Arginine was the signature residue of this site on a flavin reductase-like domain-containing protein from an unclassified Chloroflexota bacterium. It recurred in the site's helices, strand and loops, offering a positive charge, hydrogen-bond donors and a long stem to pack against. Every structure and binding effect described here was calculated, and none was measured.

Target sequence: MSVDPQELRRVGGHFATGVTVVTAEHGGVTCGLTVNAFMTVSLEPPLVLVSIGTASRSLPCVSSAERFGISVLSEDQEAVARVFAGKDDHKLARVPARRGLTGVPLVEGAIAWLECRTEQRFGAGDHVLFLARVEGLGARTGRPLLFFRGRYVRLAT

Starting sequence of the 65-residue minibinder: NKEETIKQLYKLLNILFNIQEELQEQLGDLGGDEGSPEGKKIKAKLEQVYEAIDKVEEMIEEARQ

This is the structural model for those sequences.
């Protein structure tokens, strides 16, 4: 018995999530990708997890960087999510970013952000899991961008 | 033939998901310029695909009855 990968994606998409952009810098090159596979793992120590596909062009950059940023997108940042989900090599040139306290890139306008240092990486099928220690974080008032059934959606008003 | 109907509906659903993914990628490749004439056309197509997916999923549910 085998599960169809597209059916897993379809069924799994019923678990509504926020949307993040993971950003890193290695060798003077800044990279980023859209990730909705984010979770908080532990409070003490403060650990989070992100899952990045092995086919991602950003995986080498994130893997080689010691640190990365996580920007939780606002409902106004749907276009930003699509930019960082695409194959465009000039992603960060098109989206305003800033540096966090640890020097990691962070997307401007996010409703929350985390500055992370990778502790462990795990191969998991066609993805790599990044378990990371949170070194800095913040949040502001705002409504989140959501992802549900493969669609960007908003909270009801 | 209920079983064959459901099989054909899932085939169609997979095609629609591939089209959805492609349109999302095309929008991302516009570099955030989704308000352009090209961006608006792609968004309209994406909305049509969303509607088609919803209808096919409904048909699958009905066929299972």
């Amino acid at each position: 018995m085998s599960v169809d990968p597209q059916e897993l994606r379809r069924v799994g998409g019923h678990f509504a999530t926020g949307v993040t952009v993971v950003t890193a810098e290695h060798g003077g090159v800044t990279c980023g990708l859209t990730v909705n596979a984010f979770m908080t793992v532990s409070l003490e120590p403060p650990l989070v997890l992100v899952s990045i596909g092995t086919a991602s062009r950003s995986l080498p950059c994130v893997s080689s960087a010691e640190r990365f940023g996580i920007s939780v997108l606002s409902e106004d940042q749907e276009a930003v999510a699509r930019v960082f989900a695409g194959k465009d090599d000039h992603k960060l040139a098109r989206v305003p970013a800033r540096r966090g306290l640890t020097g990691v890139p962070l997307v401007e306008g996010a409703i929350a952000w985390l500055e992370c240092r990778t502790e462990q990486r795990f191969g998991a099928g066609d993805h790599v899991l990044f378990l990371a220690r949170v070194e800095g974080l913040g949040a502001r008032t705002g409504r989140p961008l959501l992802f549900f059934r493969g669609r960007y959606v908003r909270l009801a008003t | 033939n209920k079983e064959e109907t459901i099989k054909q509906l899932y085939k169609l659903l997979n095609i629609l998901f591939n089209i959805q993914e492609e349109l999302q990628e095309q929008l991302g490749d516009l570099g955030g310029d989704e308000g352009s004439p090209e961006g608006k056309k792609i968004k309209a197509k994406l909305e049509q695909v969303y509607e088609a997916i919803d209808k096919v999923e409904e048909m699958i549910e009905e066929a299972r009855q």

The binder's first helix lay against the target's Q6, R9, R10, R82 and K87. The following loop reached target A79 and R82, and the second helix met target R10, R149 and R151. Each variant was made from the template, the best design so far, and compared with it. Mutations always refer to the binder.

## Variant 1: F17L/L30D

In the first helix, F17 packed against target R10, while L30 only grazed target R94. Next to the template, the F17L/L30D variant was predicted to bind worse. L17 still rested on R10 and D30 remained peripheral, but binder E34 lost its packing on target A79. Leucine may have covered the arginine less well than a flat ring, although L30D could also have been responsible.

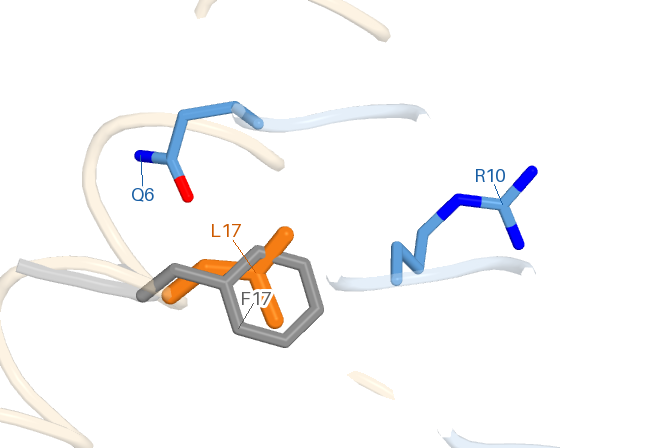
F17L near target Q6 and R10, with the old side chain gray, the new one orange and target residues blue. The close-ups each come from a single predicted structure, whose polar contacts are dashed; the text follows the consensus of the predictions, so the two can differ.

## Variant 2: I53Y/E57A

In the second helix, I53 brushed target R151, and E57 formed salt bridges with target R10 and R149. With I53Y/E57A, predicted binding was preserved. The pose shifted: Y53 packed on R10 as binder L13 and F17 left it, and binder Y10 settled against target D4 and E7. The new packing may have offset the lost bridges.

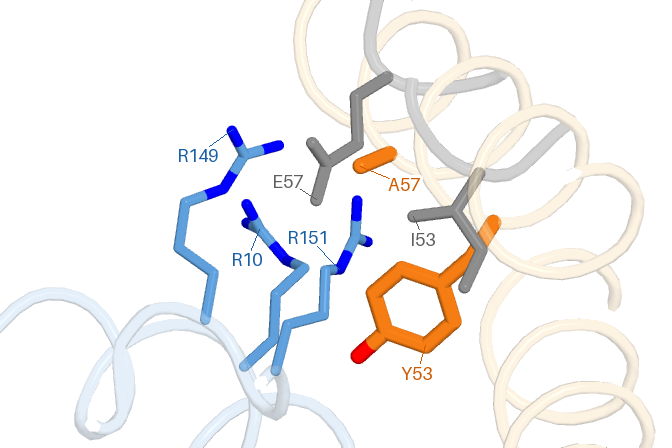
I53Y and E57A with target R10, R149 and R151.

## Variant 3: L13Y/D54R

L13 in the first helix packed on target R10, and D54 in the second paired with target R149 and R151. With L13Y/D54R included, the binder was expected to underperform the template. No reliable pose emerged. Placing a positive charge opposite arginines was a plausible cause, though the bulkier Y13 may have contributed.

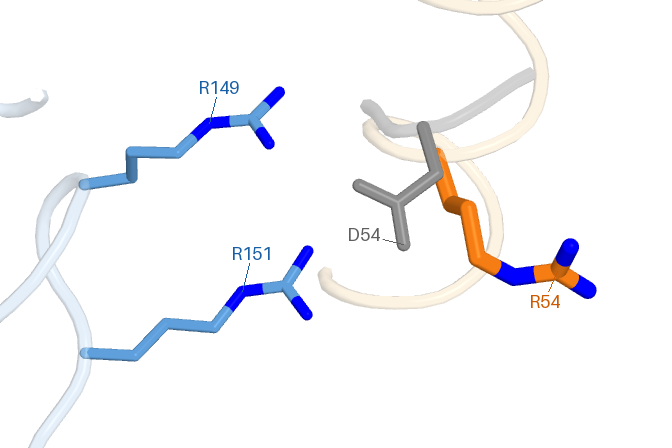
D54R beside target R149 and R151.

## Variant 4: N14D/Q24R

N14 lightly touched target D4 and Q6, and Q24, further along the first helix, hydrogen-bonded to target R82. The N14D/Q24R variant was predicted to bind far worse than the template. Its placement was uncertain, but both mutations risked repulsion, D14 from D4 and R24 from R82.

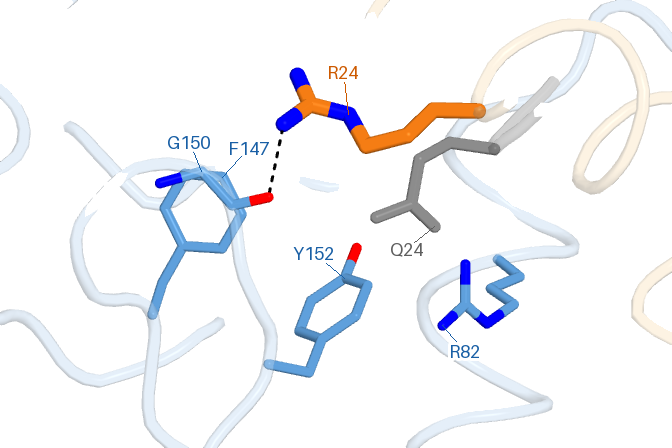
Q24R among target R82, F147, G150 and Y152.

## Variant 5: G28A/Y50E

G28, late in the first helix, skimmed target R82 and V83. Y50, in the second, packed on target R151 and made a backbone hydrogen bond with it. For G28A/Y50E, computed binding was diminished. The model could not place the binder with confidence. Glutamate's favorable charge may have been a poor substitute for a ring, or alanine may have crowded the target.

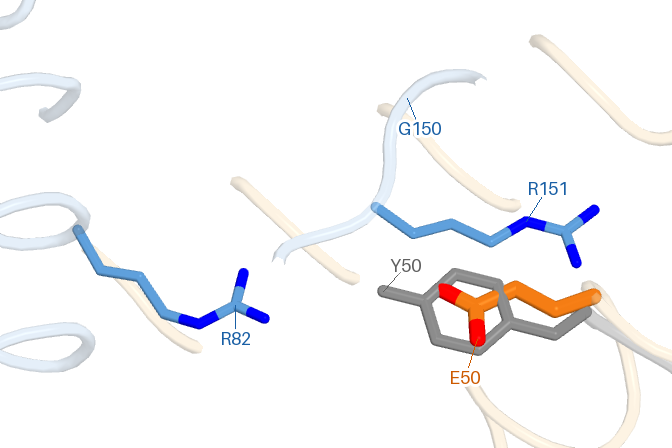
Y50E with target R82, G150 and R151.

## Variant 6: G28I/Y50Q

G28I added a branched side chain near target R82 and V83, and Y50Q removed the ring from target R151. Carrying both, the binder was expected to fall far short of the template. No dependable pose was found. The steeper drop than in variant 5 could have reflected greater crowding at 28, but position 50 also differed.

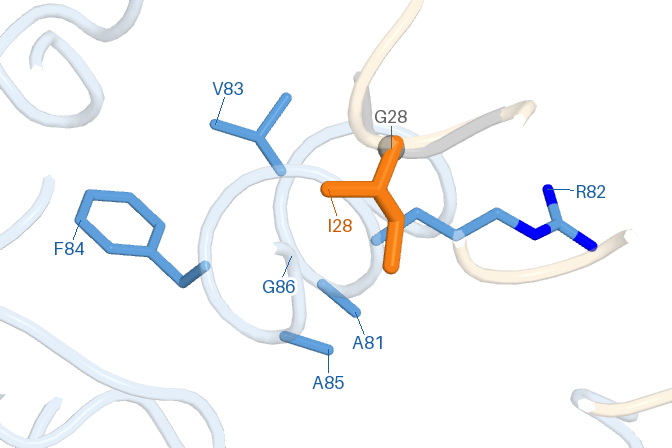
G28I, laid onto the template's pose, beside target A81, R82, V83, F84, A85 and G86.

## Variant 7: Q24Y/G32I

Q24 hydrogen-bonded to target R82, while G32 in the loop barely reached target A79 and V83. Against the template, the Q24Y/G32I variant was modelled as the weaker binder. Its binding mode was unresolved. Tyrosine may have been too large for position 24, or isoleucine, which branches close to the backbone, may have strained the loop.

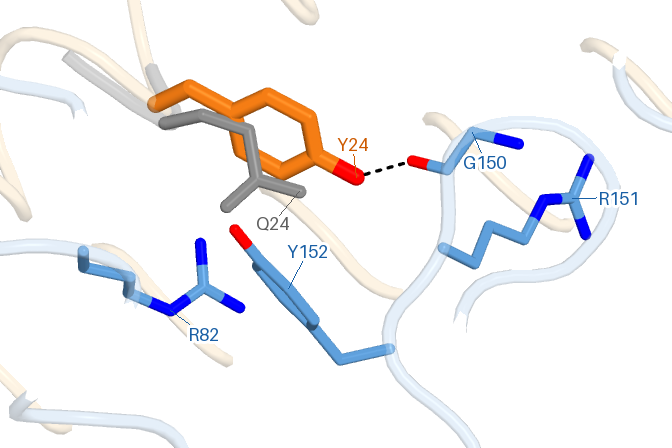
Q24Y among target R82, G150, R151 and Y152.

## Variant 8: Y10H/E21K

In the first helix, binder Y10 grazed target E7 and R10, and E21 formed a salt bridge with target R9. Y10H/E21K reduced predicted binding. K21 found no steady partner, H10 only brushed E7, and binder Q24 lost its hydrogen bond to target R82. Reversing the charge opposite R9 probably loosened the helix's hold.

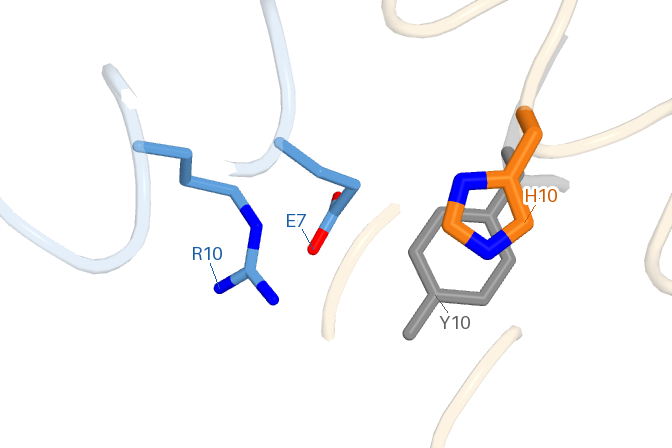
Binder mutation Y10H near target E7 and R10.

## Variant 9: Q24E/Y50Q

Q24E turned the amide bonded to target R82 into an acid, and Y50Q again took the ring off target R151. With this pair, the binder was expected to trail the template by a wide margin. No trustworthy pose resulted. An acid near arginine might seem suitable, so suspicion fell on Y50Q, shared with variant 6, although it was never tested alone.

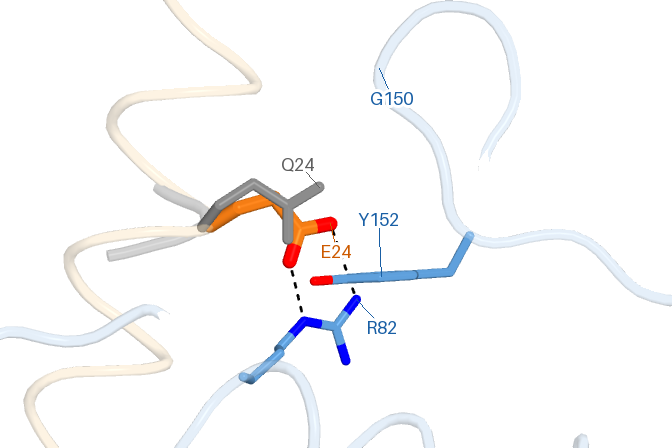
Q24E with target R82, G150 and Y152.

## Variant 10: N14L/Y50T

N14 sat at the edge of target D4 and Q6, and Y50 lay against target R151. Relative to the template, the N14L/Y50T variant was predicted to bind far worse. The complex could not be modelled reliably. Yet another non-aromatic residue at 50 had accompanied a loss, suggesting that R151 favored a ring.

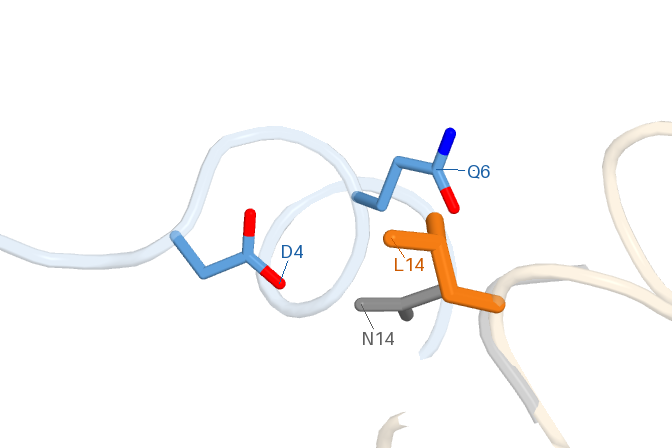
N14L, laid onto the template's pose, near target D4 and Q6.

## Variant 11: F17Y/E21D

F17 packed on target R10, and E21, one helical turn away, paired with target R9. With F17Y/E21D, predicted binding was enhanced, and this variant became the template. Y17 kept the packing and D21 kept the salt bridge. The added hydroxyl or shorter acid may have refined the fit, but the contacts did not explain the gain.

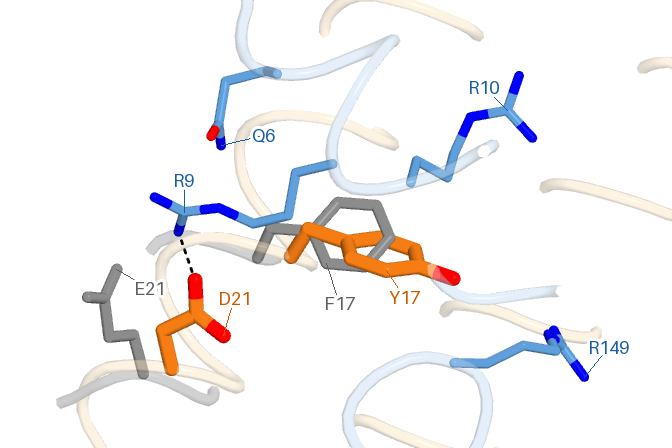
F17Y and E21D with target Q6, R9, R10 and R149.

## Variant 12: Y50H/E57G

Y50 still lay on target R151, and E57 in this template bridged to target R149. With Y50H/E57G included, the binder was expected to track the template closely, so neither mutation was kept. H50 packed on R151 and hydrogen-bonded to the backbone of target G150, consistent with a preference for a ring. G57 lost the bridge and several first-helix hydrogen bonds disappeared, perhaps balanced by fresh packing on target D4 and Q6.

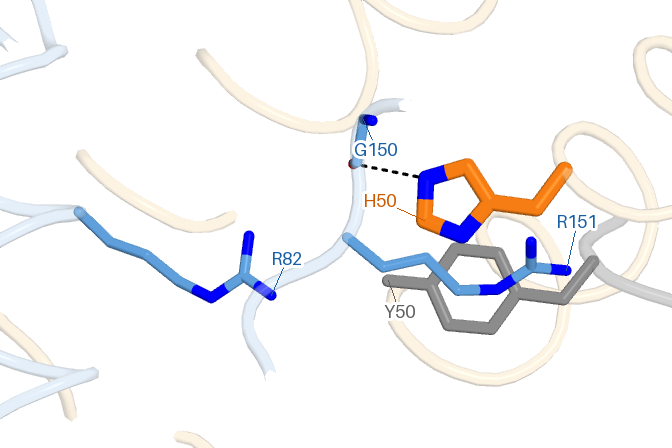
Y50H beside target R82, G150 and R151.

## Variant 13: Q24N/G32L

Q24 now hydrogen-bonded to target R82 and the G150 backbone and packed on target Y152, while G32 hardly touched target A79 and V83. The Q24N/G32L variant was predicted to bind better and replaced the template. N24 retained only the R82 bond, but L32 packed on target A79 and V80. Covering this nonpolar patch probably helped. Isoleucine in variant 7 had differed in shape and been paired with Q24Y.

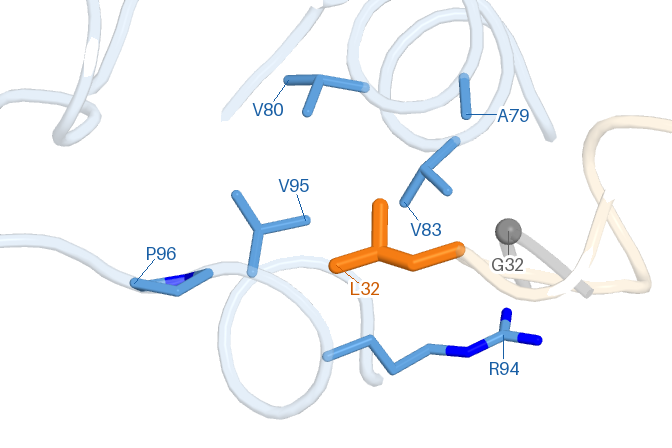
G32L with target A79, V80, V83, R94, V95 and P96.

## Variant 14: E34G/D54T

E34 in the loop packed on target A79 and bridged to target R82, but lay near the like-charged target E78. D54 paired with target R149 and R151. For E34G/D54T, computed binding was greatly diminished. No convincing pose remained, plausibly because both the loop and the second helix had lost their arginine anchors.

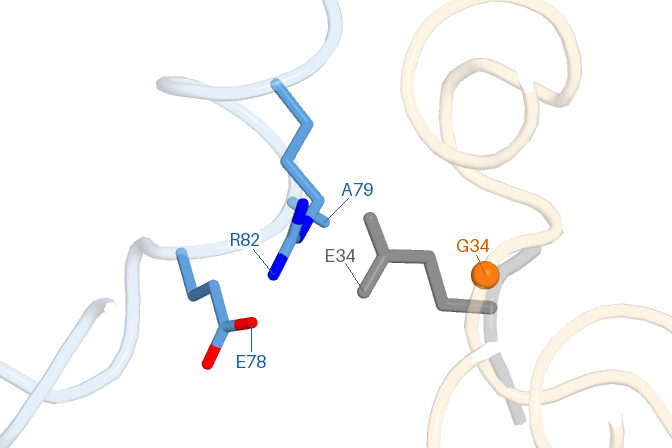
E34G near target E78, A79 and R82.

## Variant 15: Q20M/L30E

In the first helix, Q20 grazed target G150, and L30 had no steady target contact. With Q20M/L30E, the binder was expected to lag behind the template. M20 packed on G150 and E30 brushed target R94, which left the decline unexplained. Both acids tried at 30 had accompanied losses, so leucine may have supported the binder's own fold.

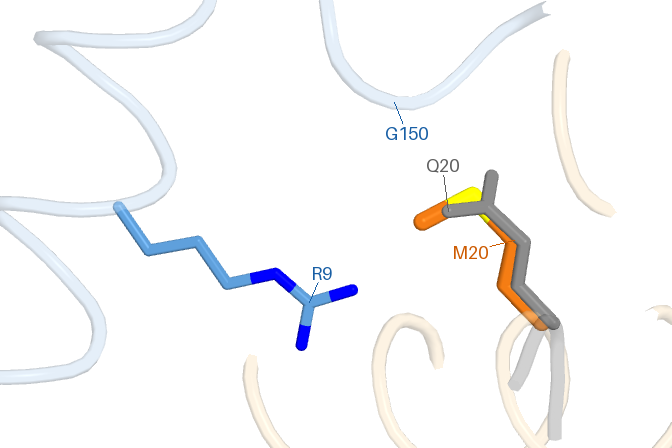
Q20M with target R9 and G150.

## Variant 16: N14K/E34Q

N14 now packed on target Q6, and E34 still bridged to target R82 close to target E78. Beside the template, the N14K/E34Q variant was modelled as the stronger binder, and it was carried forward. K14 stayed on Q6, while Q34 packed on target A79 and R82 and hydrogen-bonded to the A79 backbone. Binder Y17 moved from target R10 to R9. Relief of repulsion from E78 may have outweighed the lost bridge, though K14 could also have helped.

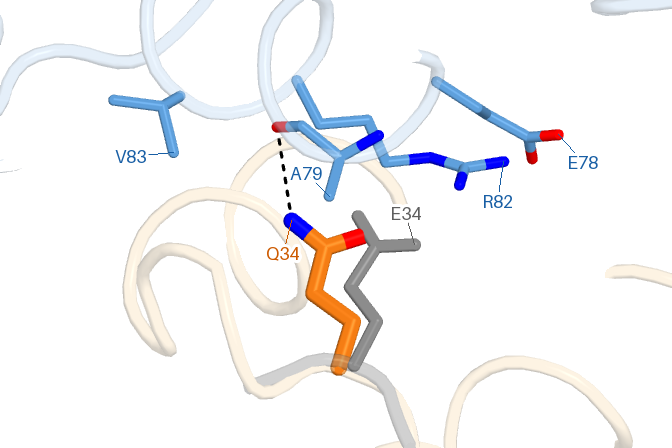
E34Q among target E78, A79, R82 and V83.

## Variant 17: Y17R/E25K

In the first helix, Y17 packed on target R9 and E25 on target K87. Y17R/E25K sharply reduced predicted binding. R17 hydrogen-bonded to target Q6 but pressed against the like-charged target R10, which binder L13 no longer covered. K25 had no stable contact. Adding positive charges to an already basic surface was the likely cause.

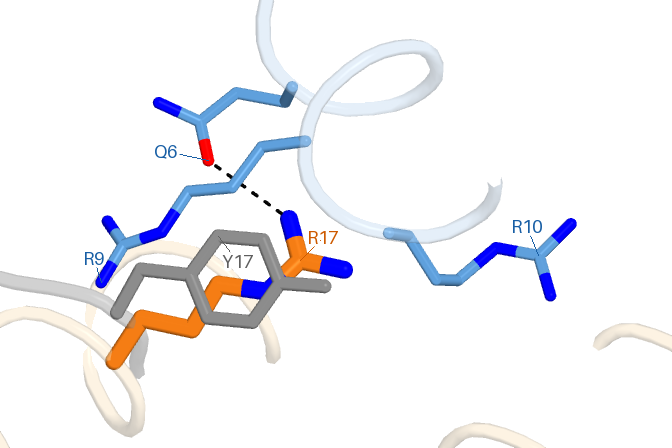
Y17R with target Q6, R9 and R10.

## What the target favored

The best design was variant 16, carrying N14K/F17Y/E21D/Q24N/G32L/E34Q. It had a confidently modelled interface and was predicted to bind far better than the start.

Final sequence: NKEETIKQLYKLLKILYNIQDELNEQLGDLGLDQGSPEGKKIKAKLEQVYEAIDKVEEMIEEARQ

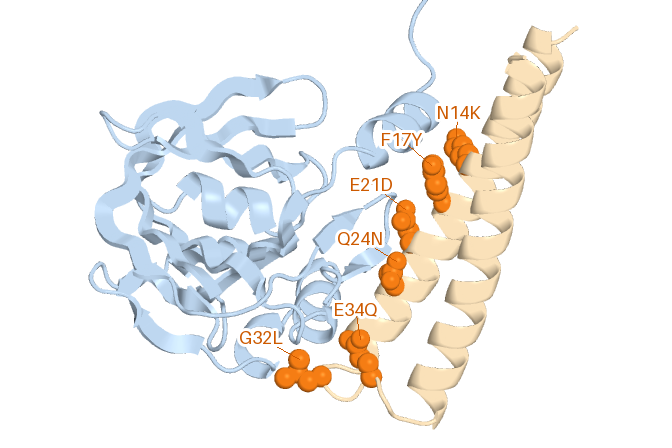
The final complex, with the target pale blue, the binder pale orange and side chains that differ from the start as orange spheres.

The predictions favored acids at binder positions 21, facing target R9, and 54, facing target R149 and R151. They also favored rings against arginines: tyrosine at 17, and tyrosine or histidine at 50. Binder Y10 and L13 covered target R10, and K14 rested on target Q6. Binder E57 and E61 also paired with R10, although E57 could be replaced alongside other changes.

Around target A79, V80 and R82, the preferred combination was leucine at 32 with neutral amides at 24 and 34. Changes to avoid included positive charge at 17, 21, 24, 25 or 54, bulky residues at 24, side chains at 28, acids at 30 and non-aromatic residues at 50. Because all mutations came in pairs, each preference remained an inference.